Nanobody mutants against a bacterial DUF3168 domain-containing protein

Target, a bacterial DUF3168 domain-containing protein: MQDFYDAIKHLAAGQVYAIVAPAGAQYPTLVYTPIDQSNVASLDGPNQLRRSRVQVDAYALTLVACEQLQEQVLAALLASIKTVADVRMGLTDFDDEAGTYRISVDFTYYR

Starting nanobody, numbered sequentially rather than by an antibody scheme: QVQLQESGGGLVQAGGSLRLSCAASGYTSSILLMGWYRQAPGKEREFVAAIPSSGSGVYADSVKGRFTISRDNAKNTVYLQMNSLKPEDTAVYYCAAYFIRRYTIIAYWGQGTQVTVSS

Here is the predicted structure of the unmutated complex.
Amino acid sequence: MQDFYDAIKHLAAGQVYAIVAPAGAQYPTLVYTPIDQSNVASLDGPNQLRRSRVQVDAYALTLVACEQLQEQVLAALLASIKTVADVRMGLTDFDDEAGTYRISVDFTYYR
Amino acid sequence: QVQLQESGGGLVQAGGSLRLSCAASGYTSSILLMGWYRQAPGKEREFVAAIPSSGSGVYADSVKGRFTISRDNAKNTVYLQMNSLKPEDTAVYYCAAYFIRRYTIIAYWGQGTQVTVSS
Repeated sequence: MQDFYDAIKHLAAGQVYAIVAPAGAQYPTLVYTPIDQSNVASLDGPNQLRRSRVQVDAYALTLVACEQLQEQVLAALLASIKTVADVRMGLTDFDDEAGTYRISVDFTYYR
Repeated sequence: QVQLQESGGGLVQAGGSLRLSCAASGYTSSILLMGWYRQAPGKEREFVAAIPSSGSGVYADSVKGRFTISRDNAKNTVYLQMNSLKPEDTAVYYCAAYFIRRYTIIAYWGQGTQVTVSS
């Protein structure tokens, strides 16, 4: 996951966290969660493709900002990760107490 | 069906400039991201640059500071301004567009345009 973090660590004003944002984290925020990782059989001998699935949650004060963050995440992954195989749009949510929006996106890629 | 039309390739001397264009048509949903890849003979296709619908372009390290990506959202057209060209930039350049289909994002590719940089 270091390569995933390295690809996006400059987004959201550097407020990028694995799994859980710290208490009092500021917006905008990106939180990424590794979902699974598997090897894919390869005809190239000992080296196997590694398939990774990571969920990214974007939190922001506007829905547009969440959408822009997710577009920026995709662009950053394309710049640094060899193959982005699938991108699934997930839940859009709004927290009345915090006044924040959340958009989740699942990224599947090979490395 | 989505169609991507590249133009602007050609032969240029090292140190020269070219501007590539790619127009997208034949779709009914918004394009999230447009970009450029390239493939030199005997090599894998590599990322060059991409630009989201809003926000700044993102670049491969090998082209940062020399190439500039931009888009005209009204025309669904992406441009790649290539300055200070090197022989290593010689490749077929492919346009890519990413759009939403239900709950996924899929990419379409152009036919490619040849860029040749002579030393």

All structures and binding outcomes were predicted from models of the interface, not measured.

Predicted binding of the target after P52I improved. The starting nanobody, with proline at this CDR2 position, could not be placed reliably on the target. With isoleucine the complex took a defined shape, and the new side chain lay against Glu71 and Gln72 on a target helix. Isoleucine may have helped by covering the aliphatic stems of those polar residues, or by freeing the loop from proline's backbone constraint. This mutant became the template.

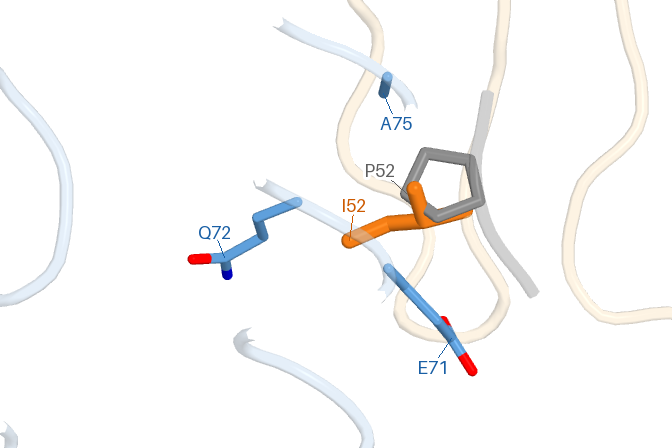
P52I beside target Glu71, Gln72 and Ala75, with the old side chain in gray, the new one in orange and target residues in blue. In every panel, a dashed line is a polar contact in that particular model; the text follows the consensus of the predictions, so the two can differ.

Assessed the S53H mutant; the predicted verdict was strongly detrimental. In the template, binder Ser53 was hydrogen-bonded to target Glu71 through both backbone and side chain. With histidine there, no dependable complex emerged. The rigid ring probably could not present a donor to the carboxylate where the small hydroxyl had. Serine stayed.

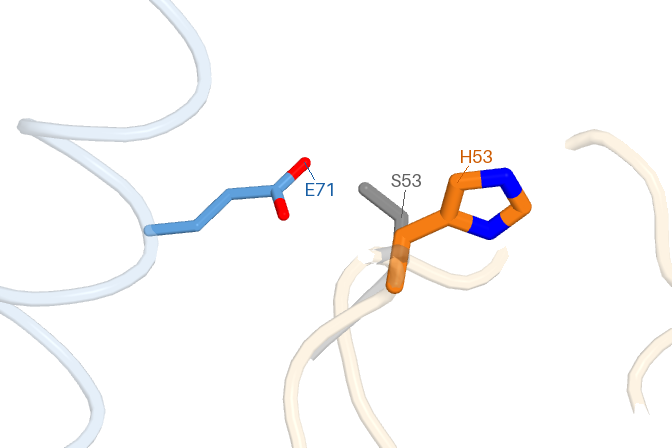
S53H beside target Glu71.

For the binder in complex with the target, S53R was predicted to be roughly affinity-neutral. Arginine replaced the serine's hydrogen bonds with a salt bridge to target Glu71. CDR3 also shifted: binder Ile100, Tyr103 and Ile105 gained contact with target Val87, Arg88 and Val84, respectively. However, the backbone hydrogen bonds from binder Tyr103 to target Met89 and from binder Ile105 to target Val87 disappeared, as did that isoleucine's contact with the methionine. Gains and losses apparently cancelled, and the template was unchanged.

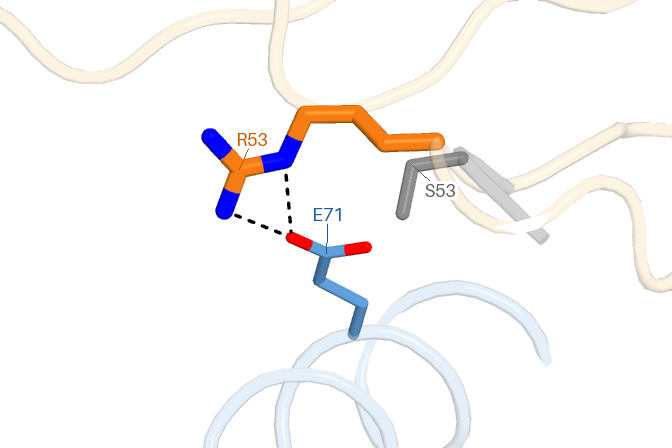
S53R beside target Glu71.

The sequence containing S54Y was predicted to bind the target far more loosely. Binder Ser54 had only grazed target Gln68, and the tyrosine mutant had no well-defined binding mode. A light contact need not mean spare room, and a large aromatic ring may have crowded the helix or distorted the CDR2 turn. The mutation was dropped.

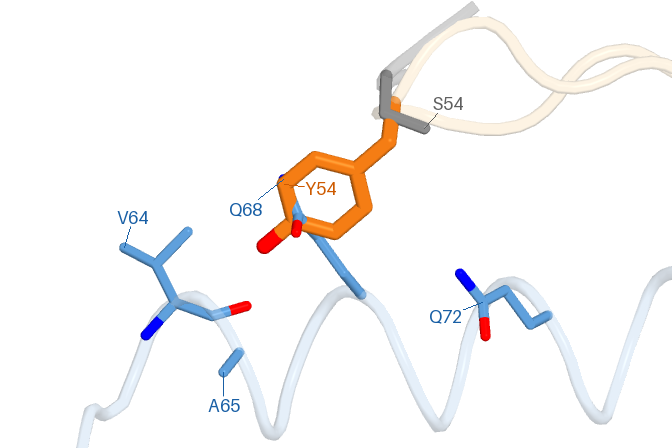
S54Y laid onto the template's pose, with target Val64, Ala65, Gln68 and Gln72.

For this binder, I52K severely hindered predicted binding. Binder Ile52 had rested against target Glu71 and Gln72, whereas the lysine mutant could not be positioned with any certainty. The nearby glutamate might suggest a partner for a positive charge, but this position seemed to need compact nonpolar packing, and partly burying an ammonium group is costly. The template kept isoleucine.

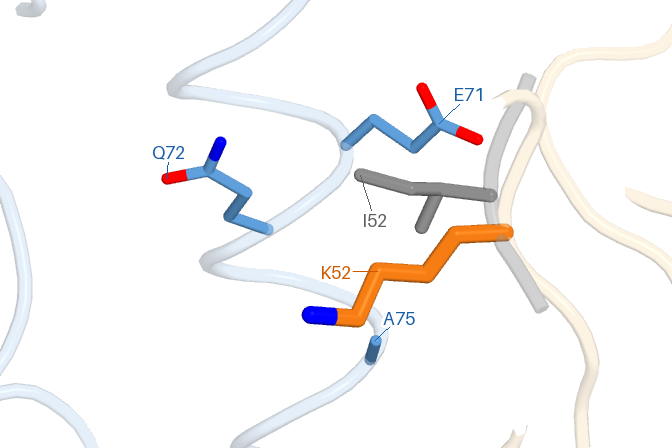
I52K with target Glu71, Gln72 and Ala75.

Modelled binding after I105L remained comparable. In CDR3, Ile105 had touched target Leu74, Val87 and Met89 and shared a backbone hydrogen bond with Val87. Leucine touched target Leu74, Val84 and Val87, but lost that bond, and the one from binder Tyr103 to target Met89 went too. Meanwhile, binder Leu32, Ser54 and Ile100 settled against target Leu74, Gln68 and Val87, respectively. Extra side-chain packing seemed to offset the lost backbone pairing. Leucine was not adopted.

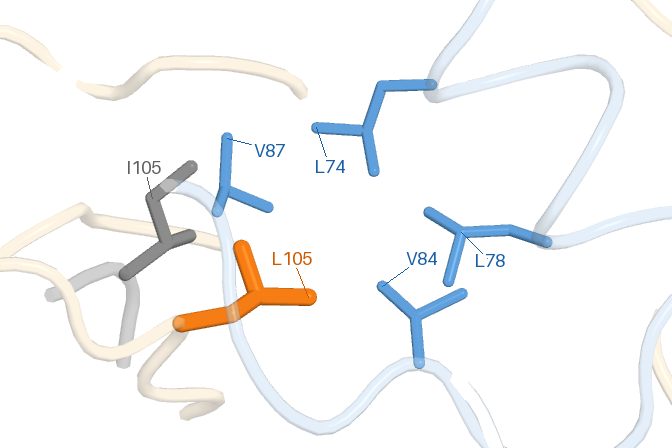
I105L, with the old binder laid onto the new pose, among target Leu74, Leu78, Val84 and Val87.

Assessed the I105V mutant; the computed verdict was strongly beneficial. Valine gave up the isoleucine's contacts with target Leu74 and Met89 but kept both the packing and the backbone hydrogen bond with target Val87. Next door, binder Thr104 gained a hydrogen bond to target Arg88. Valine retains the strand-favoring beta branch that leucine lacks, and being smaller than isoleucine, it may have let CDR3 sit more comfortably along the target strand. This mutant became the template, now carrying P52I and I105V.

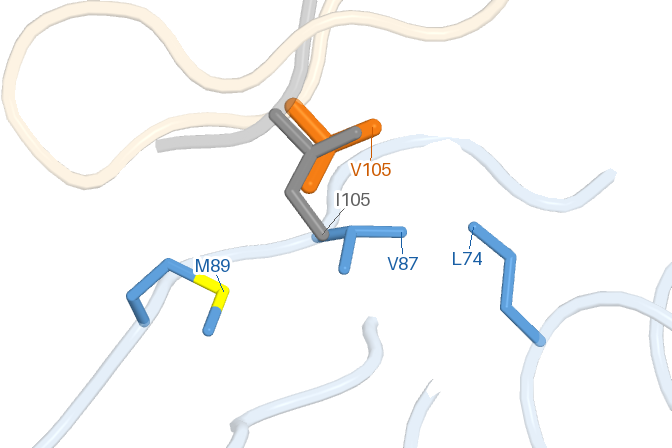
I105V with target Leu74, Val87 and Met89.

In the modelled complex, T104R was an essentially affinity-neutral change. The threonine's hydrogen bond to target Arg88 gave way to a salt bridge with target Asp86 and packing along Arg88. This also brought two positive charges close together, which plausibly cancelled the benefit of the new ion pair. The template stayed as it was.

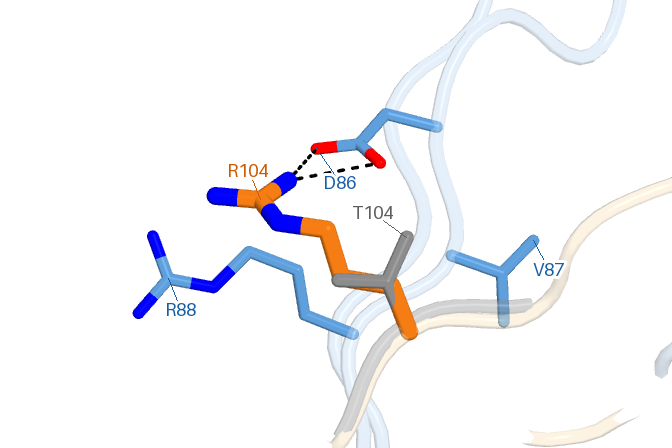
T104R with target Asp86, Val87 and Arg88.

The sequence containing V58I was expected to bind much more loosely. Both valine and isoleucine at this CDR2 position leaned on target Ala75. Across the interface, binder Thr104 switched its hydrogen bond from target Arg88 to the backbone of target Val87. These modest differences did not explain so large a loss, although an extra methyl group at a snug contact could have nudged the whole binder. Valine was retained.

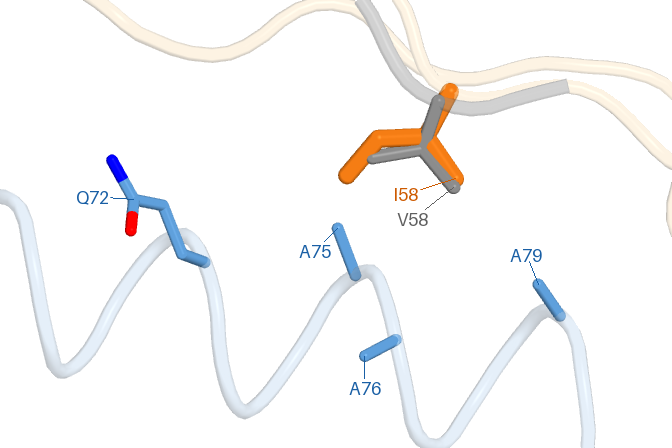
V58I with target Gln72, Ala75, Ala76 and Ala79.

For this binder, S53T together with T104R was about binding-neutral in the prediction. Binder Thr53 preserved the serine's backbone and side-chain hydrogen bonds to target Glu71 and added some packing against it, as suits a slightly larger hydroxyl residue. Binder Arg104 lay along target Arg88, exchanging a hydrogen bond for a contact between like charges, with no salt bridge to target Asp86. The pair was not carried forward.

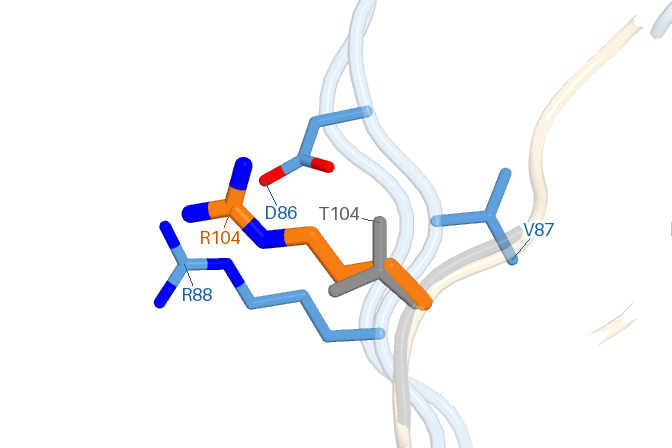
The T104R mutation of this pair, with target Asp86, Val87 and Arg88.

Predicted binding after I52F and S53L deteriorated sharply. In the template these two binder positions held the helix, with Ile52 against target Glu71 and Gln72 and Ser53 hydrogen-bonded to the glutamate. The double mutant found no reliable placement. Phenylalanine may have been too bulky, and a leucine side chain offers a carboxylate no donor, but the two effects could not be separated. Both were discarded.

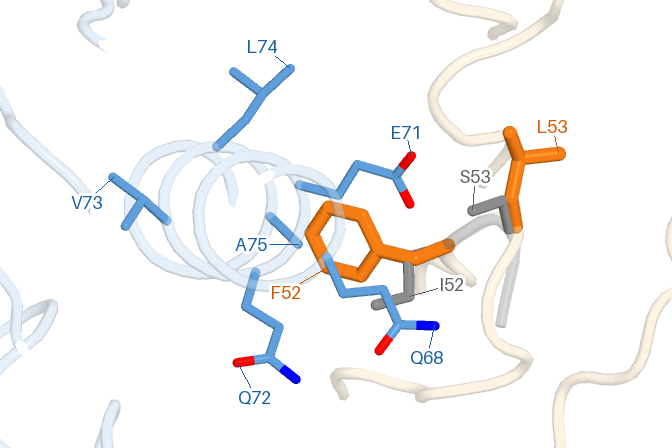
I52F and S53L laid onto the template's pose, near target Gln68, Glu71, Gln72 and Ala75.

Assessed the I52L mutant; the predicted verdict was detrimental. Leucine met the same target residues as isoleucine, Glu71 and Gln72. Elsewhere, binder Leu32 gained contact with target Leu74 and binder Val105 with target Met89, while the hydrogen bond from binder Thr104 to target Arg88 was lost. Because the two isomers differ mainly in where they branch, the result suggested that shape mattered here as well as hydrophobicity. Isoleucine remained.

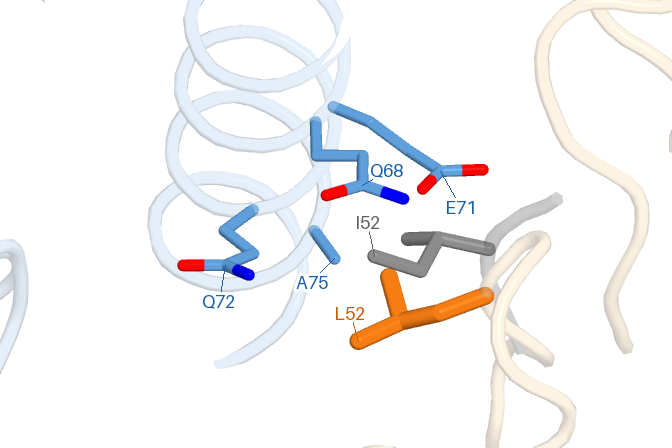
I52L with target Gln68, Glu71, Gln72 and Ala75.

For the binder in complex with the target, Y103D with V105T was predicted to reduce affinity greatly. Binder Tyr103 and Val105 had paired backbone to backbone with target Met89 and Val87, respectively, and the two valines had also packed together. The mutant gave no trustworthy complex. Backbone bonds depend on side chains that hold the strand in place: aspartate favors strands poorly, and threonine puts a hydroxyl where valine offered a methyl. Either or both could have been responsible, and neither was kept.

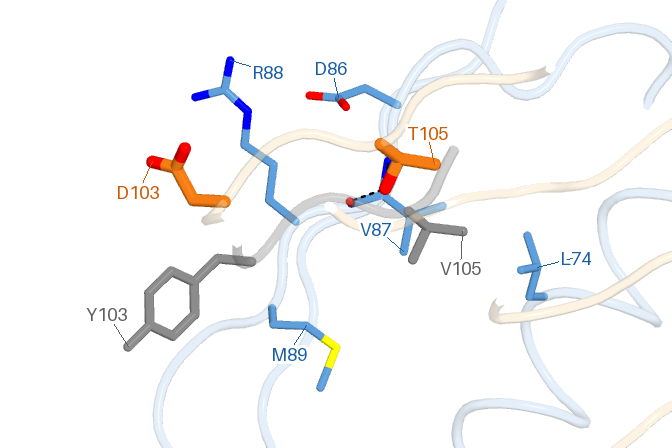
Y103D and V105T with target Leu74, Asp86, Val87, Arg88 and Met89.

The sequence containing S54K was computed to bind far more loosely. Binder Ser54 sat against target Gln68 in this template, and with lysine the model no longer settled on a binding mode. Lysine and tyrosine differ greatly in chemistry but are both much larger than serine, so their similar results pointed to limited space. The template was unchanged.

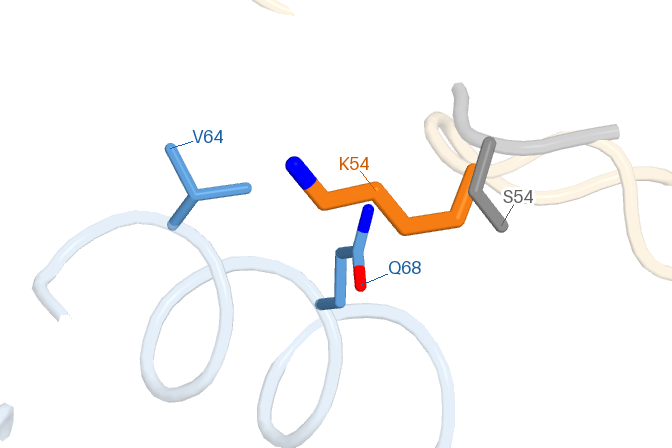
S54K laid onto the template's pose, with target Val64 and Gln68.

For this binder, I52F combined with Y103G greatly hindered modelled binding. Binder Ile52 had covered target Glu71 and Gln72, and binder Tyr103 had bonded to the backbone of target Met89, but the mutant's position on the target was unresolved. The phenyl ring could have crowded the helix, while glycine could have made CDR3 too flexible to pair with the strand. Phenylalanine had now appeared in two poorly ranked mutants, though never alone, so its share stayed uncertain. The pair was dropped.

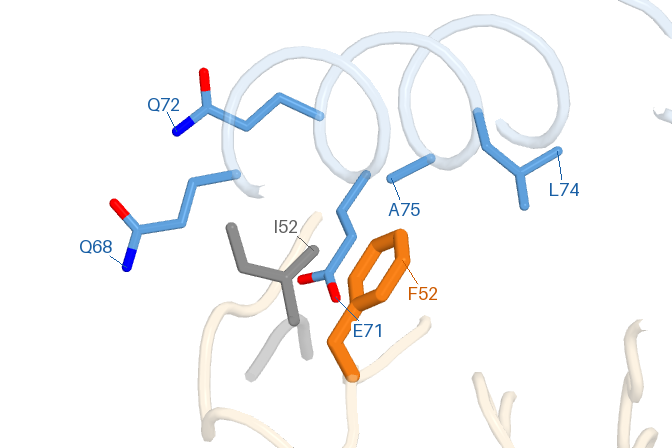
The I52F mutation of this pair, with target Gln68, Glu71, Gln72, Leu74 and Ala75.

Predicted binding after S53R and T104R together improved. Binder Arg53 formed a salt bridge with target Glu71 in place of the serine's hydrogen bonds. Binder Arg104 gave up the threonine's hydrogen bond to target Arg88 and lay against that residue despite their like charges. Each mutation had been about neutral alone, although S53R was tried before I105V was present. This time CDR3 kept its backbone pairing, which may have let the salt bridge count as a net gain, but neither arginine could be credited separately. Both entered the template.

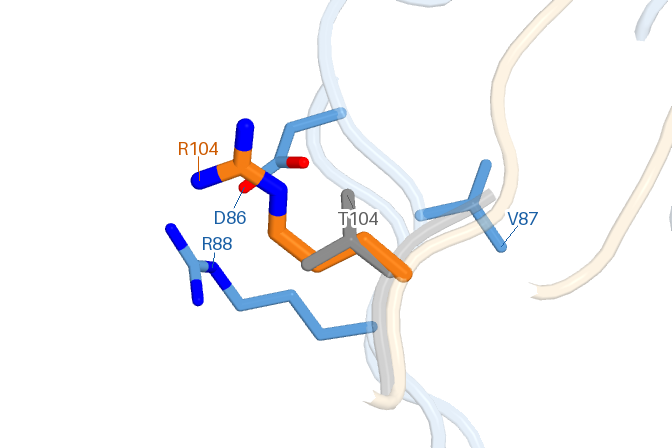
T104R, from the pair with S53R, beside target Asp86, Val87 and Arg88.

Assessed the S54A mutant; the computed verdict was beneficial. Binder Ser54 only brushed target Gln68 in the current template, whereas alanine nestled against it. Removing the hydroxyl probably allowed a closer approach without the cost of stripping water from a polar group. This agreed with the size limit suggested by tyrosine and lysine. S54A joined the template.

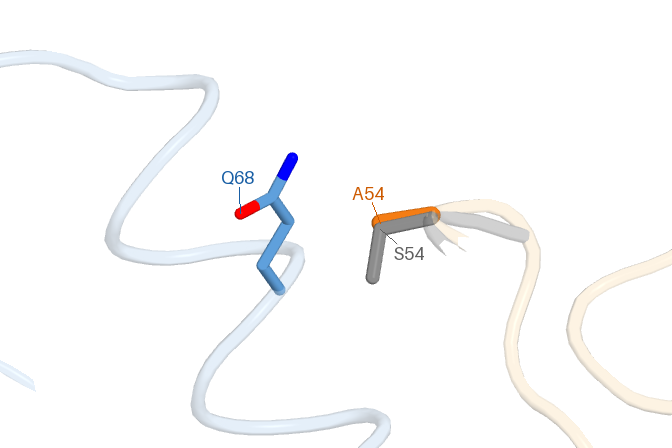
S54A beside target Gln68.

In the complex, R102G was predicted to be roughly affinity-neutral. Neither arginine nor glycine at this CDR3 position made a lasting contact with the target, which likely explained why removing a long, charged side chain mattered so little. The template kept Arg102.

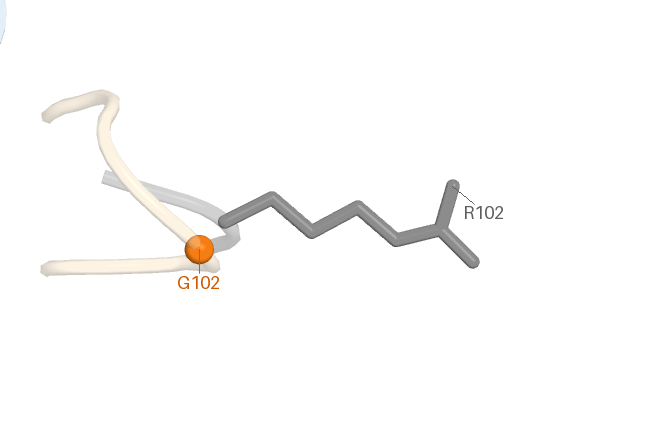
R102G, with no target residue close enough to be drawn.

The sequence containing I52L and R104K was predicted to bind more loosely. Binder Leu52 still met target Glu71 and Gln72. In this template, binder Arg104 had formed a salt bridge to target Asp86 and packed along target Arg88; lysine lost both interactions while staying near the like charge. In CDR2, Arg53 lost its backbone hydrogen bond and packing with target Glu71, and Ala54 came away from target Gln68. I52L had already been unfavorable alone, so any added cost of lysine was uncertain. Neither mutation was kept.

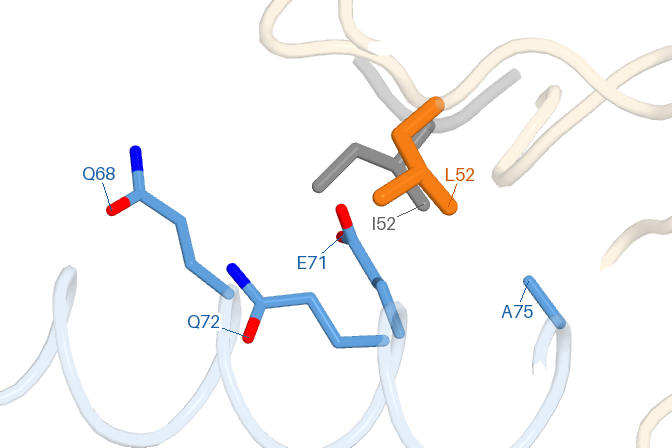
The I52L mutation of this pair, with target Gln68, Glu71, Gln72 and Ala75.

The best design overall carried P52I, S53R, S54A, T104R and I105V. Its interface was modelled with confidence, and its predicted binding was far better than that of the starting nanobody.

Final sequence: QVQLQESGGGLVQAGGSLRLSCAASGYTSSILLMGWYRQAPGKEREFVAAIIRAGSGVYADSVKGRFTISRDNAKNTVYLQMNSLKPEDTAVYYCAAYFIRRYRVIAYWGQGTQVTVSS

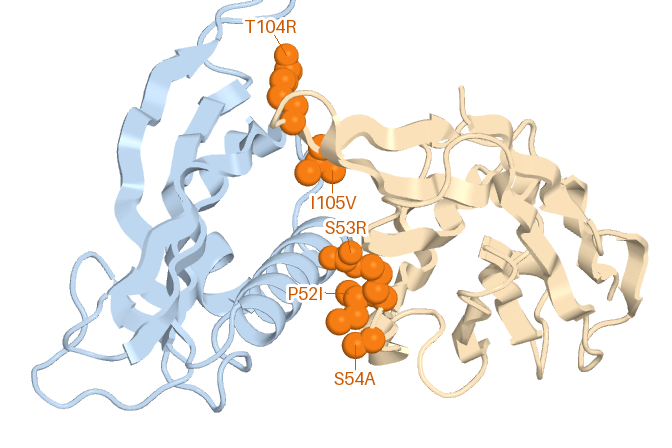
The whole final complex, with the target in pale blue, the binder in pale orange and side chains that differ from the start as orange spheres.

The predictions favored a binder that fitted CDR2 closely to the target helix and paired CDR3 with the target strand. At the helix, they preferred isoleucine at binder position 52 against target Glu71 and Gln72, alanine at 54 against target Gln68, and valine at 58 against target Ala75. Binder position 53 suited a side chain able to bond to target Glu71: serine, threonine and arginine all served, and arginine ranked best when accompanied by Arg104.

At the strand, they favored backbone hydrogen bonds from binder Tyr103 to target Met89 and from binder position 105 to target Val87, with small, beta-branched valine best at 105. Binder Arg104 could reach target Asp86 while lying along target Arg88. Unmutated residues completed the modelled interface, though their preferences went untested: binder Leu32 on target Glu71, Leu33 on target Leu74 and Ala75, Phe47 on target Leu78 and Ala79, Tyr98 on target Leu78, Ile100 on target Met89, and Glu44 in a salt bridge with target Lys82.

The predictions disfavored proline, lysine and, less severely, leucine at binder position 52, along with histidine at 53, large side chains at 54 and even one extra methyl at 58. Phe52, Leu53, Asp103, Gly103 and Thr105 were suspect but appeared only in double mutants. Overall, they favored compact, well-fitted side chains and intact backbone pairing, with added positive charge at positions that could reach the target's acidic residues.